# Reading a minibinder interface through its mutants

The target is an ASCH domain-containing protein from Salmonella enterica.

Target sequence: MTQMKFHPRFVDAFRSGQKTTSLRKMDFCCFPSRTGEDKFFHTDILTRDVTLHDYSSNSDMIFDAGTPYTRVSNLECLLKRQNHKPGELIALVAERDDGTPRAFAIAIIESISILKGSQITDEIAVNDGFNPENHPRDELLAFMRDVYPHKDPLYEMHWLYTFANVQMLSVQDGDA

Starting minibinder sequence: MTKEEKEKIVKKVKEMMKEEGLKTMSEVIEKQNELLDEYNLTEEQLHIALILIFKFMGYEDIF

Folding the sequences together gives this model.
């Protein structure tokens, strides 16, 4: 069973049923263009390098050659780079106070989608486990800036994982 | 684009931002079309420079 790690702060949000999603980094940026055509810049944090990917001209990523070719095959190529896939049974893991990892829930990945940082709303942030009474979009963006000291996450691309059937583990069941 | 070319465009874009009084990625993007024309930059050059300047300062992969 594959695993996904969470900051311990989100355990209660999963338990209450509020948190149904996870936003994860996608190593791409997208900026406004004169033509309105999306161009994706692949970023590599380890090498601190960036390259342009023109998805409109080949099938490696997103292909925009009119009606005969679909974006599904390009999304499938991107998904092969993830450790996770839709329909997968997954363990949700957080560090205990002593720093040891513990599975606290089991869930199904219902869907994996792509989200621009500019498309994050208060509703999306609430579903990601941020406080609905305290400007949750702003809280999520501040959290991202704190963990990822980027100047502007609005031009970052994100994976949006949606979970189904979240089953919290009891202390007896999850204590391995 | 080579590492040397990327370093050149980063320097050029930083100098442009100083001359224009621009401090954030959003400020640059809001004026992007004027800046591309005035400073003889391609969109690719500007976007790569902005990523190098703003994204790679102090990045940590913790989620």
């Amino acid at each position: 069973m594959t695993q996904m790690k969470f900051h311990p702060r989100f355990v209660d949000a999963f338990r209450s049923g509020q948190k149904t999603t996870s936003l994860r980094k996608m190593d791409f940026c997208c900026f406004p263009s004169r033509t309105g055509e999306d161009k994706f810049f692949h970023t590599d944090i380890l090498t601190r390098d960036v390259t342009l990917h023109d998805y409109s001209s080949n099938s490696d990523m997103i292909f925009d050659a009119g009606t005969p070719y679909t974006r599904v095959s390009n999304l499938e190529c991107l998904l092969k780079r993830q450790n996770h896939k839709p329909g997968e049974l997954i363990a949700l893991v957080a560090e205990r106070d002593d720093g040891t990892p513990r599975a606290f829930a089991i869930a199904i990945i219902e869907s994996i989608s792509i989200l621009k940082g500019s498309q994050i709303t208060d509703e999306i942030a609430v579903n990601d486990g941020f406080n609905p009474e305290n400007h949750p979009r702003d809280e999520l963006l501040a959290f991202m800036r704190d963990v990822y000291p980027h100047k502007d996450p609005l031009y970052e691309m994100h994976w949006l994982y949606t979970f189904a059937n979240v089953q919290m583990l009891s202390v007896q069941d999850g204590d391995a | 684009m080579t590492k040397e070319e990327k370093e050149k465009i980063v320097k050029k874009v930083k100098e442009m931002m100083k001359e224009e009084g621009l401090k954030t990625m959003s400020e640059v993007i809001e004026k992007q079309n004027e800046l591309l024309d005035e400073y003889n930059l391609t969109e690719e050059q500007l976007h790569i420079a902005l990523i190098l300047i703003f994204k790679f300062m102090g990045y940590e992969d913790i989620f």

All structures and changes in binding described here come from computation, not measurement.

## 1. Glu60 to Asp

The first mutant shortens Glu60, a binder loop residue with no lasting contact with the target. Following this substitution, the binder is predicted to bind about as tightly as the starting design.

Asp60 keeps the negative charge and finds no partner either, so the interface probably feels little difference. The starting design remains the best design so far.

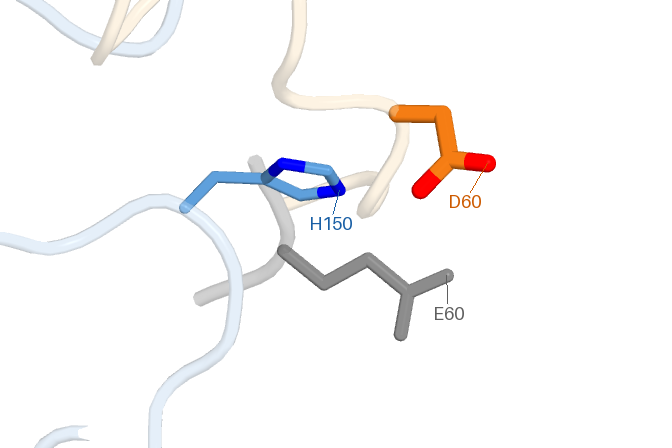
Binder Glu60 (gray) to Asp (orange), with the old binder overlaid on the new pose and target His150 in blue. In every panel, a dashed line is a polar contact in that particular model; the discussion ignores those that don't recur across predictions.

## 2. Ile48 to Asp and Asp61 to Glu

Ile48, in the binder's third helix, rests against target Phe41 and Val50, while loop residue Asp61 has no steady partner. With both substitutions, predicted affinity worsens sharply.

The mutant cannot be placed reliably on the target, so its contacts are unknown. A likely cause is the cost of burying a charge against two hydrophobic side chains, although the loop substitution may contribute. Neither is kept.

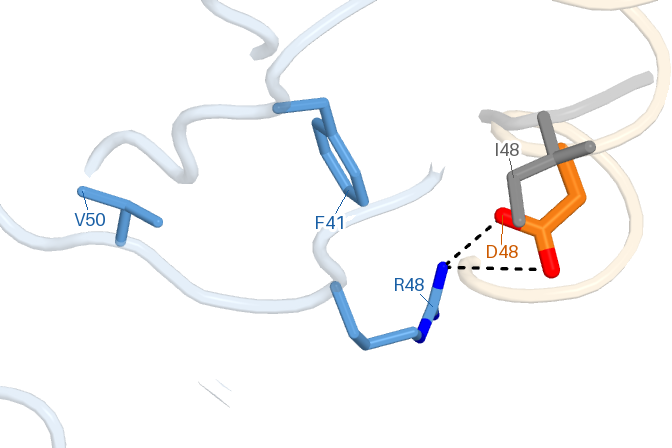
Binder Ile48 to Asp, with target Phe41, Arg48 and Val50.

## 3. Tyr59 to Leu

Tyr59 lies in a binder loop and has no consistent hold on the target. The binder bearing Leu59 is expected to engage the target more tightly than the best design so far does.

Leucine makes no stable contact either, and binder Phe56 stops touching target Thr43, so the contacts do not explain the gain. Leu59 is carried forward.

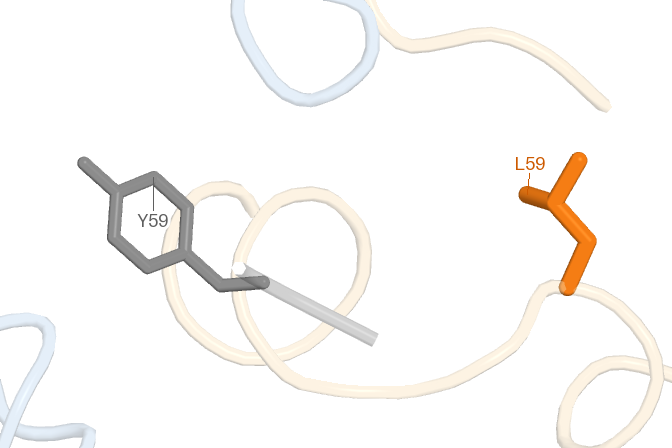
Binder Tyr59 to Leu, old binder overlaid on the new pose, with no target residue near enough to draw.

## 4. Glu43 to Leu and Leu52 to Ile

Both positions are in the binder's third helix. Glu43 lies against target Ser33 and hydrogen bonds to it and to the backbone of Arg34, while Leu52 touches target Val50. With this pair, computed binding goes down steeply.

Leu43 touches Ser33 and Arg34, but its side chain cannot hydrogen bond, and Ile52 still meets Val50. Binder Leu36 gains contact with Arg34, while binder Asn33 loses a hydrogen bond to it. The missing polar bonds are the likeliest cause, though the two substitutions are not separated. Both are dropped.

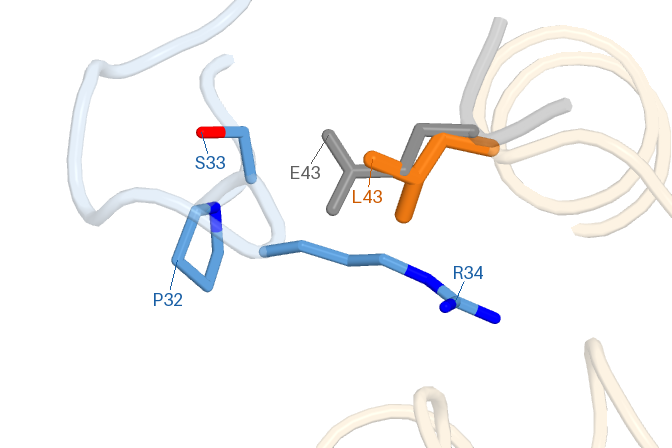
Binder Glu43 to Leu, with target Pro32, Ser33 and Arg34.

## 5. Lys55 to Tyr

Lys55, in the binder's third helix, touches target Thr43 and forms a salt bridge with Glu156, but also sits near the like charge of target Lys151. With tyrosine here, predicted affinity is higher than that of the best design so far.

Tyr55 nestles among target Cys29, Thr43, His150, Lys151 and Glu156, and hydrogen bonds to Glu156 and the backbone of Asp152. The neutral ring probably fills this site better and relieves the repulsion while preserving a polar link. Tyr55 is kept.

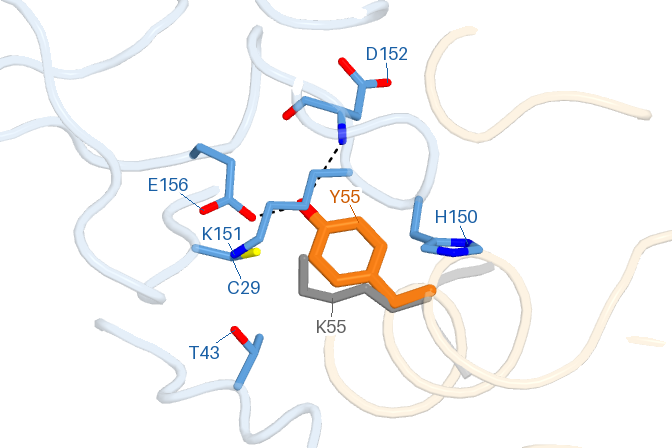
Binder Lys55 to Tyr, with target Cys29, Thr43, His150, Lys151, Asp152 and Glu156.

## 6. Gln32 to Arg

From the binder's second helix, Gln32 hydrogen bonds to the backbone of target Pro32. If it becomes arginine, the binder is predicted to bind far worse.

Arg32 keeps that bond and adds one to the backbone of target Ser33, which it also touches. However, binder Glu43 loses its hydrogen bond to Ser33, and binder Ile29 and Ile51 lose contact with target Pro32 and Thr43, respectively. Despite some gains elsewhere, the longer side chain seems to unsettle its neighbors. Gln32 stays.

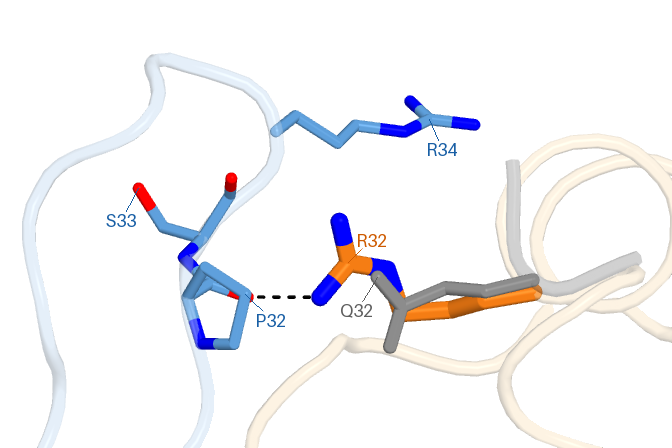
Binder Gln32 to Arg, with target Pro32, Ser33 and Arg34.

## 7. Glu20 to Lys and Ile29 to Val

Glu20, in the binder's first helix, has no regular target partner. Ile29, in the second, sits against target Phe31, Pro32 and Tyr155. Following these substitutions, the binder is expected to bind more tightly.

Val29 reaches the same residues with a smaller side chain, and Lys20 remains unengaged, so the contacts offer no clear explanation. An easier fit or the shift in overall charge could be responsible. Both substitutions are carried forward.

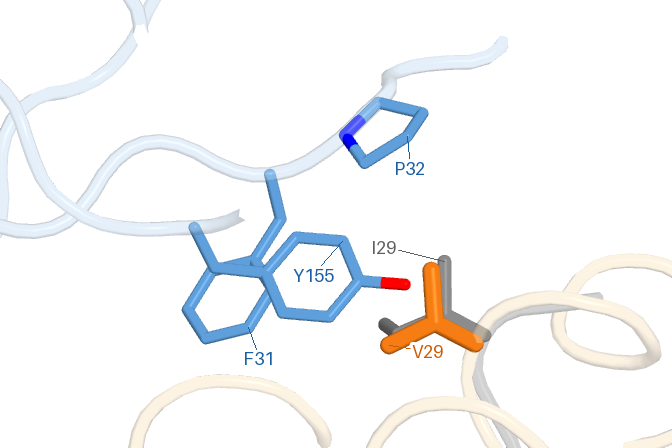
Binder Ile29 to Val, with target Phe31, Pro32 and Tyr155.

## 8. Lys6 to Met

Lys6, in the binder's first helix, forms a salt bridge with target Asp49 and a hydrogen bond to the backbone of Val50. With methionine in its place, modelled affinity worsens.

Met6 loses both interactions and leans on target Phe63, as binder Ile48 now does too. The added hydrophobic contact apparently cannot replace what the charged amino group provides. Lys6 stays.

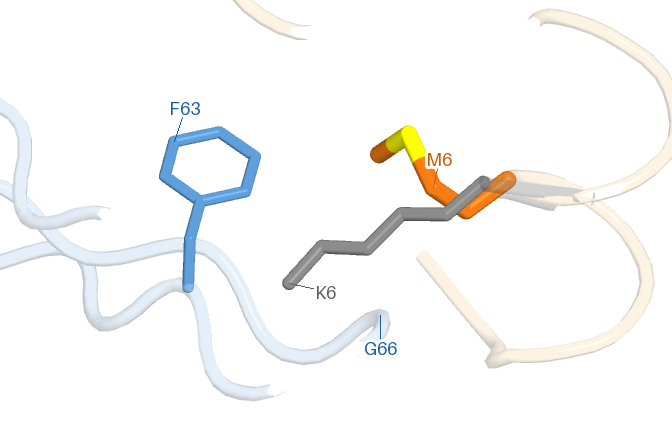
Binder Lys6 to Met, old binder overlaid on the new pose, with target Phe63 and Gly66.

## 9. Met25 to Phe and Gln32 to Met

In the binder's second helix, Met25 lies against target Phe31 and Tyr155, and Gln32 bonds to the backbone of target Pro32. When both are replaced, predicted binding falls a long way.

Phe25 keeps the aromatic partners and adds target Asp152, but Met32 only grazes Pro32 and Arg34. Binder Val29, Glu43 and Ile51 lose the same interactions that those positions lose with Arg32. This echo suggests that glutamine helps seat the interface, though Phe25 may share the blame. Neither substitution is kept.

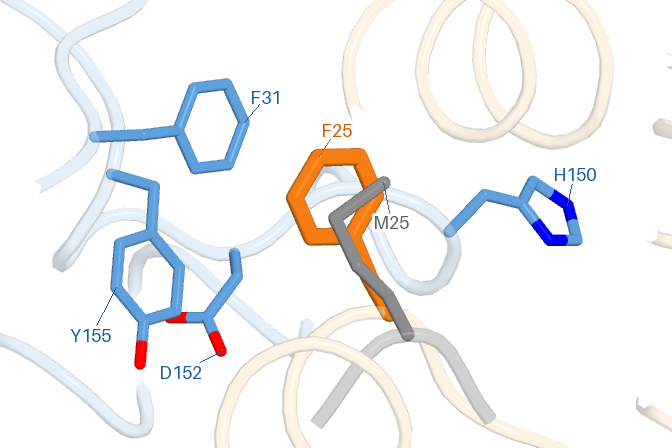
Binder Met25 to Phe, with target Phe31, His150, Asp152 and Tyr155.

## 10. Gln45 to Glu and Glu60 to Asp

Neither Gln45, in the binder's third helix, nor loop residue Glu60 holds on to the target. This mutant's computed affinity is similar to that of the best design so far.

The new side chains also lack steady partners, which probably explains the indifference. The pair is not carried forward.

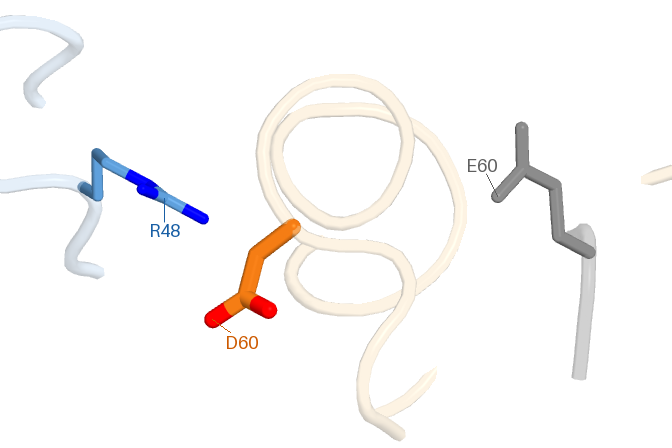
Binder Glu60 to Asp, old binder overlaid on the new pose, with target Arg48.

## 11. Leu52 to Val and Tyr55 to Glu

Binder Leu52 touches target Val50, while Tyr55 spans target Cys29, Thr43, Lys151 and Glu156, with hydrogen bonds to Glu156 and the Asp152 backbone. If both substitutions are made, the binder is predicted to bind worse.

Val52 hardly reaches Val50. Glu55 forms a salt bridge with Lys151, but gives up the ring's other contacts and approaches the negative Glu156. With both charges present, this site may suit a neutral residue best, although the shorter Val52 could also matter. Both are dropped.

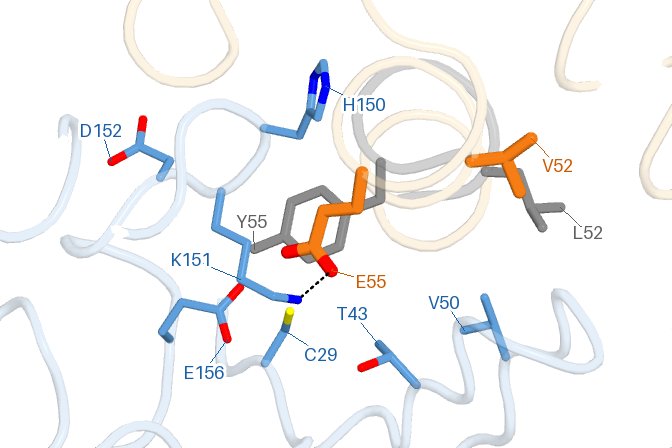
Binder Tyr55 to Glu and Leu52 to Val, with target residues including Thr43, Val50, Lys151 and Glu156.

## 12. Lys6 to Arg and Ser26 to Val

Binder Lys6 bonds to target Asp49 and the Val50 backbone, while Ser26, in the second helix, just brushes target Asp152 and Tyr155. The binder bearing both substitutions is expected to engage the target less tightly than the best design so far does.

Arg6 preserves lysine's interactions and Val26 settles against Tyr155, but binder Ile48 loses contact with Val50. That loss may explain the decline, though it cannot be assigned to either substitution. Neither is kept.

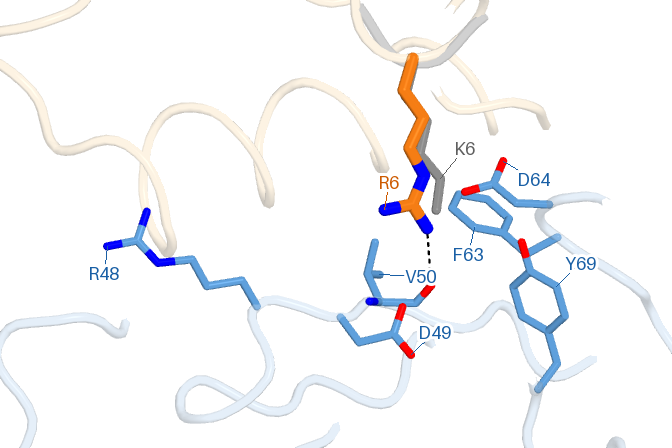
Binder Lys6 to Arg, old binder overlaid on the new pose, with target residues including Asp49, Val50 and Phe63.

## 13. Tyr55 to Glu and Phe56 to Asn

This mutant replaces adjacent rings in the binder's third helix. Tyr55 occupies the site around target Lys151 and Glu156. Phe56 lies across target Asp44, Ile45, Arg48 and Asp49, and its backbone hydrogen bonds to Arg48. With these substitutions, modelled binding goes down sharply.

Glu55 again pairs with Lys151 while sitting near the like charge of Glu156, and Asn56 only skims Arg48. Losing both rings probably strips much of the packing from this end of the helix. The pair is discarded.

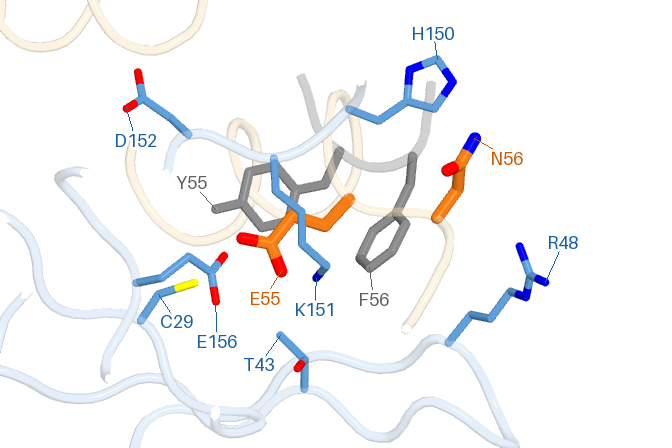
Binder Tyr55 to Glu and Phe56 to Asn, with target residues including Thr43, Arg48, Lys151 and Glu156.

## 14. Glu43 to Asn

Binder Glu43 hydrogen bonds to target Ser33 and the backbone of Arg34. With asparagine here, predicted affinity is lower than that of the best design so far.

Asn43 retains the backbone bond and still touches Ser33, but no longer bonds to it. Binder Asn33 also loses a hydrogen bond to Arg34, as in the Leu43 mutant. Glutamate's reach and charge appear to support this polar network, and Glu43 stays.

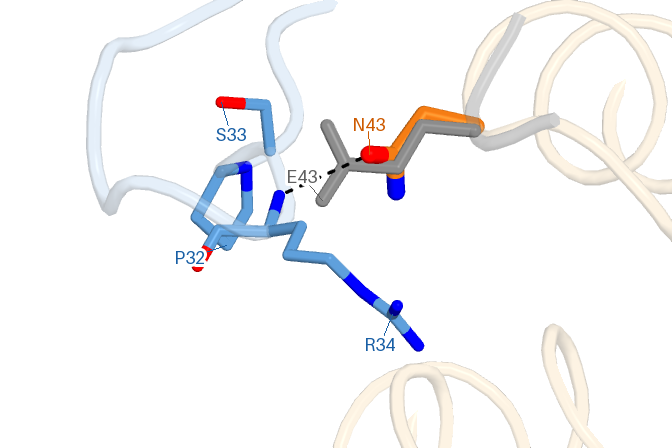
Binder Glu43 to Asn, with target Pro32, Ser33 and Arg34.

## 15. Phe56 to Ala

Binder Phe56 covers target Asp44, Ile45, Arg48 and Asp49. If it is trimmed to alanine, the binder is expected to bind much worse.

Ala56 makes no lasting contact, and even the backbone hydrogen bond to Arg48 disappears. The ring likely both buries surface and positions the backbone for that bond. Alanine is not kept.

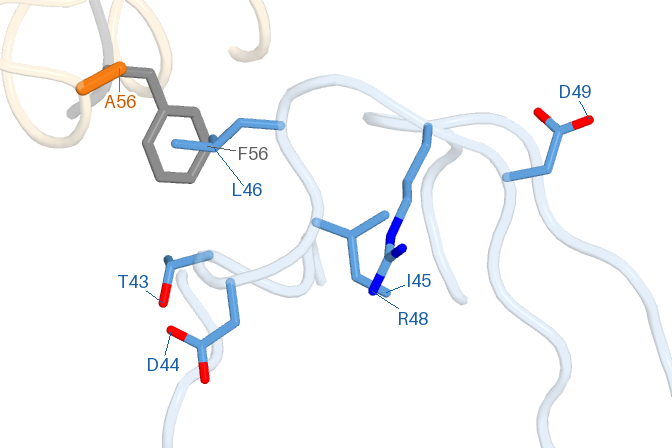
Binder Phe56 to Ala, with target Thr43, Asp44, Ile45, Leu46, Arg48 and Asp49.

## 16. Phe56 to Asn

The same binder ring, lying against target Ile45, Arg48 and their neighbors, now becomes asparagine with Tyr55 left intact. Following this substitution, the binder is predicted to bind less tightly.

Asn56 finds no stable partner, again suggesting that the site needs a large nonpolar side chain. The contacts do not explain why it costs less than alanine. The drop is also milder than in mutant 13, implying that Glu55 adds its own penalty there. Phe56 stays.

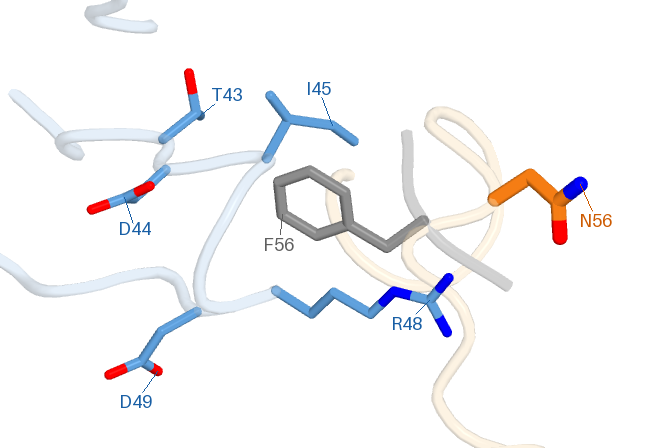
Binder Phe56 to Asn, with target Thr43, Asp44, Ile45, Arg48 and Asp49.

## 17. Met25 to Lys

Binder Met25 rests on the rings of target Phe31 and Tyr155. With lysine in its place, computed affinity worsens greatly.

No dependable bound structure emerges, so the new contacts are unknown. Lysine is long and flexible like methionine, but its charged tip is probably costly to pull out of water onto this patch. Met25 stays.

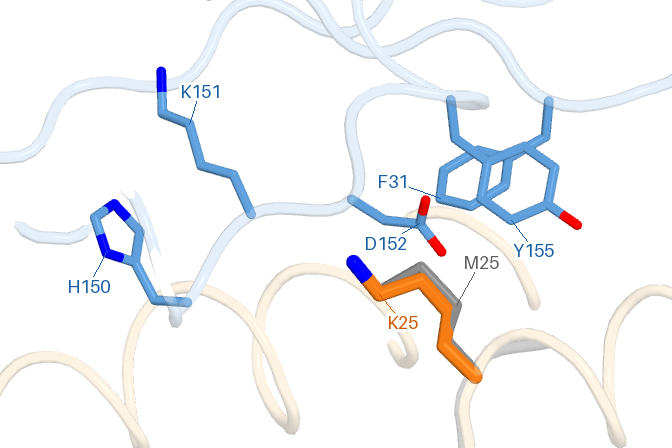
Binder Met25 to Lys, with target Phe31, His150, Lys151, Asp152 and Tyr155.

## What this target wants from a binder

The best design overall is mutant 7, which carries Glu20 to Lys, Ile29 to Val, Lys55 to Tyr and Tyr59 to Leu. It is predicted to bind far better than the starting design, and its interface is modelled with confidence.

Final sequence: MTKEEKEKIVKKVKEMMKEKGLKTMSEVVEKQNELLDEYNLTEEQLHIALILIFYFMGLEDIF

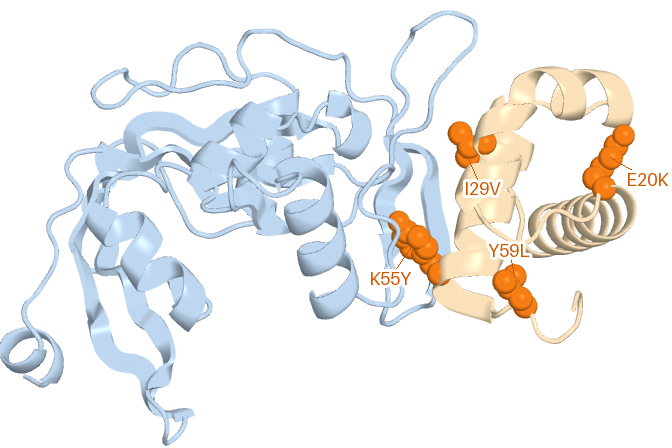
The final complex, with the target pale blue, the binder pale orange and side chains that differ from the start as orange spheres.

The predictions favor a hydrophobic center. Binder Met25 and Val29 cover target Phe31 and Tyr155, while binder His47, Ile48, Ile51 and Leu52 together cover target Phe31, Phe41 and Val50. Beside this center, they favor two aromatic residues on the binder: Tyr55, a neutral ring that can hydrogen bond amid opposite charges, and Phe56, lying across target Ile45 and Arg48.

At the edges, the predictions favor polar side chains of the right reach. Binder Gln32, Asn33, Asp37 and Glu43 hold the target loop from Pro32 to Arg34, and a positive residue at binder position 6 pairs with target Asp49. Binder positions 45 and 60 tolerate the conservative substitutions tried, while the gain with Leu59 shows that a residue can matter without a steady target contact.

The predictions argue against putting charges into the hydrophobic center, shrinking either ring, lengthening Gln32 to arginine, or trading the hydrogen bonds at the edges for hydrophobic contact.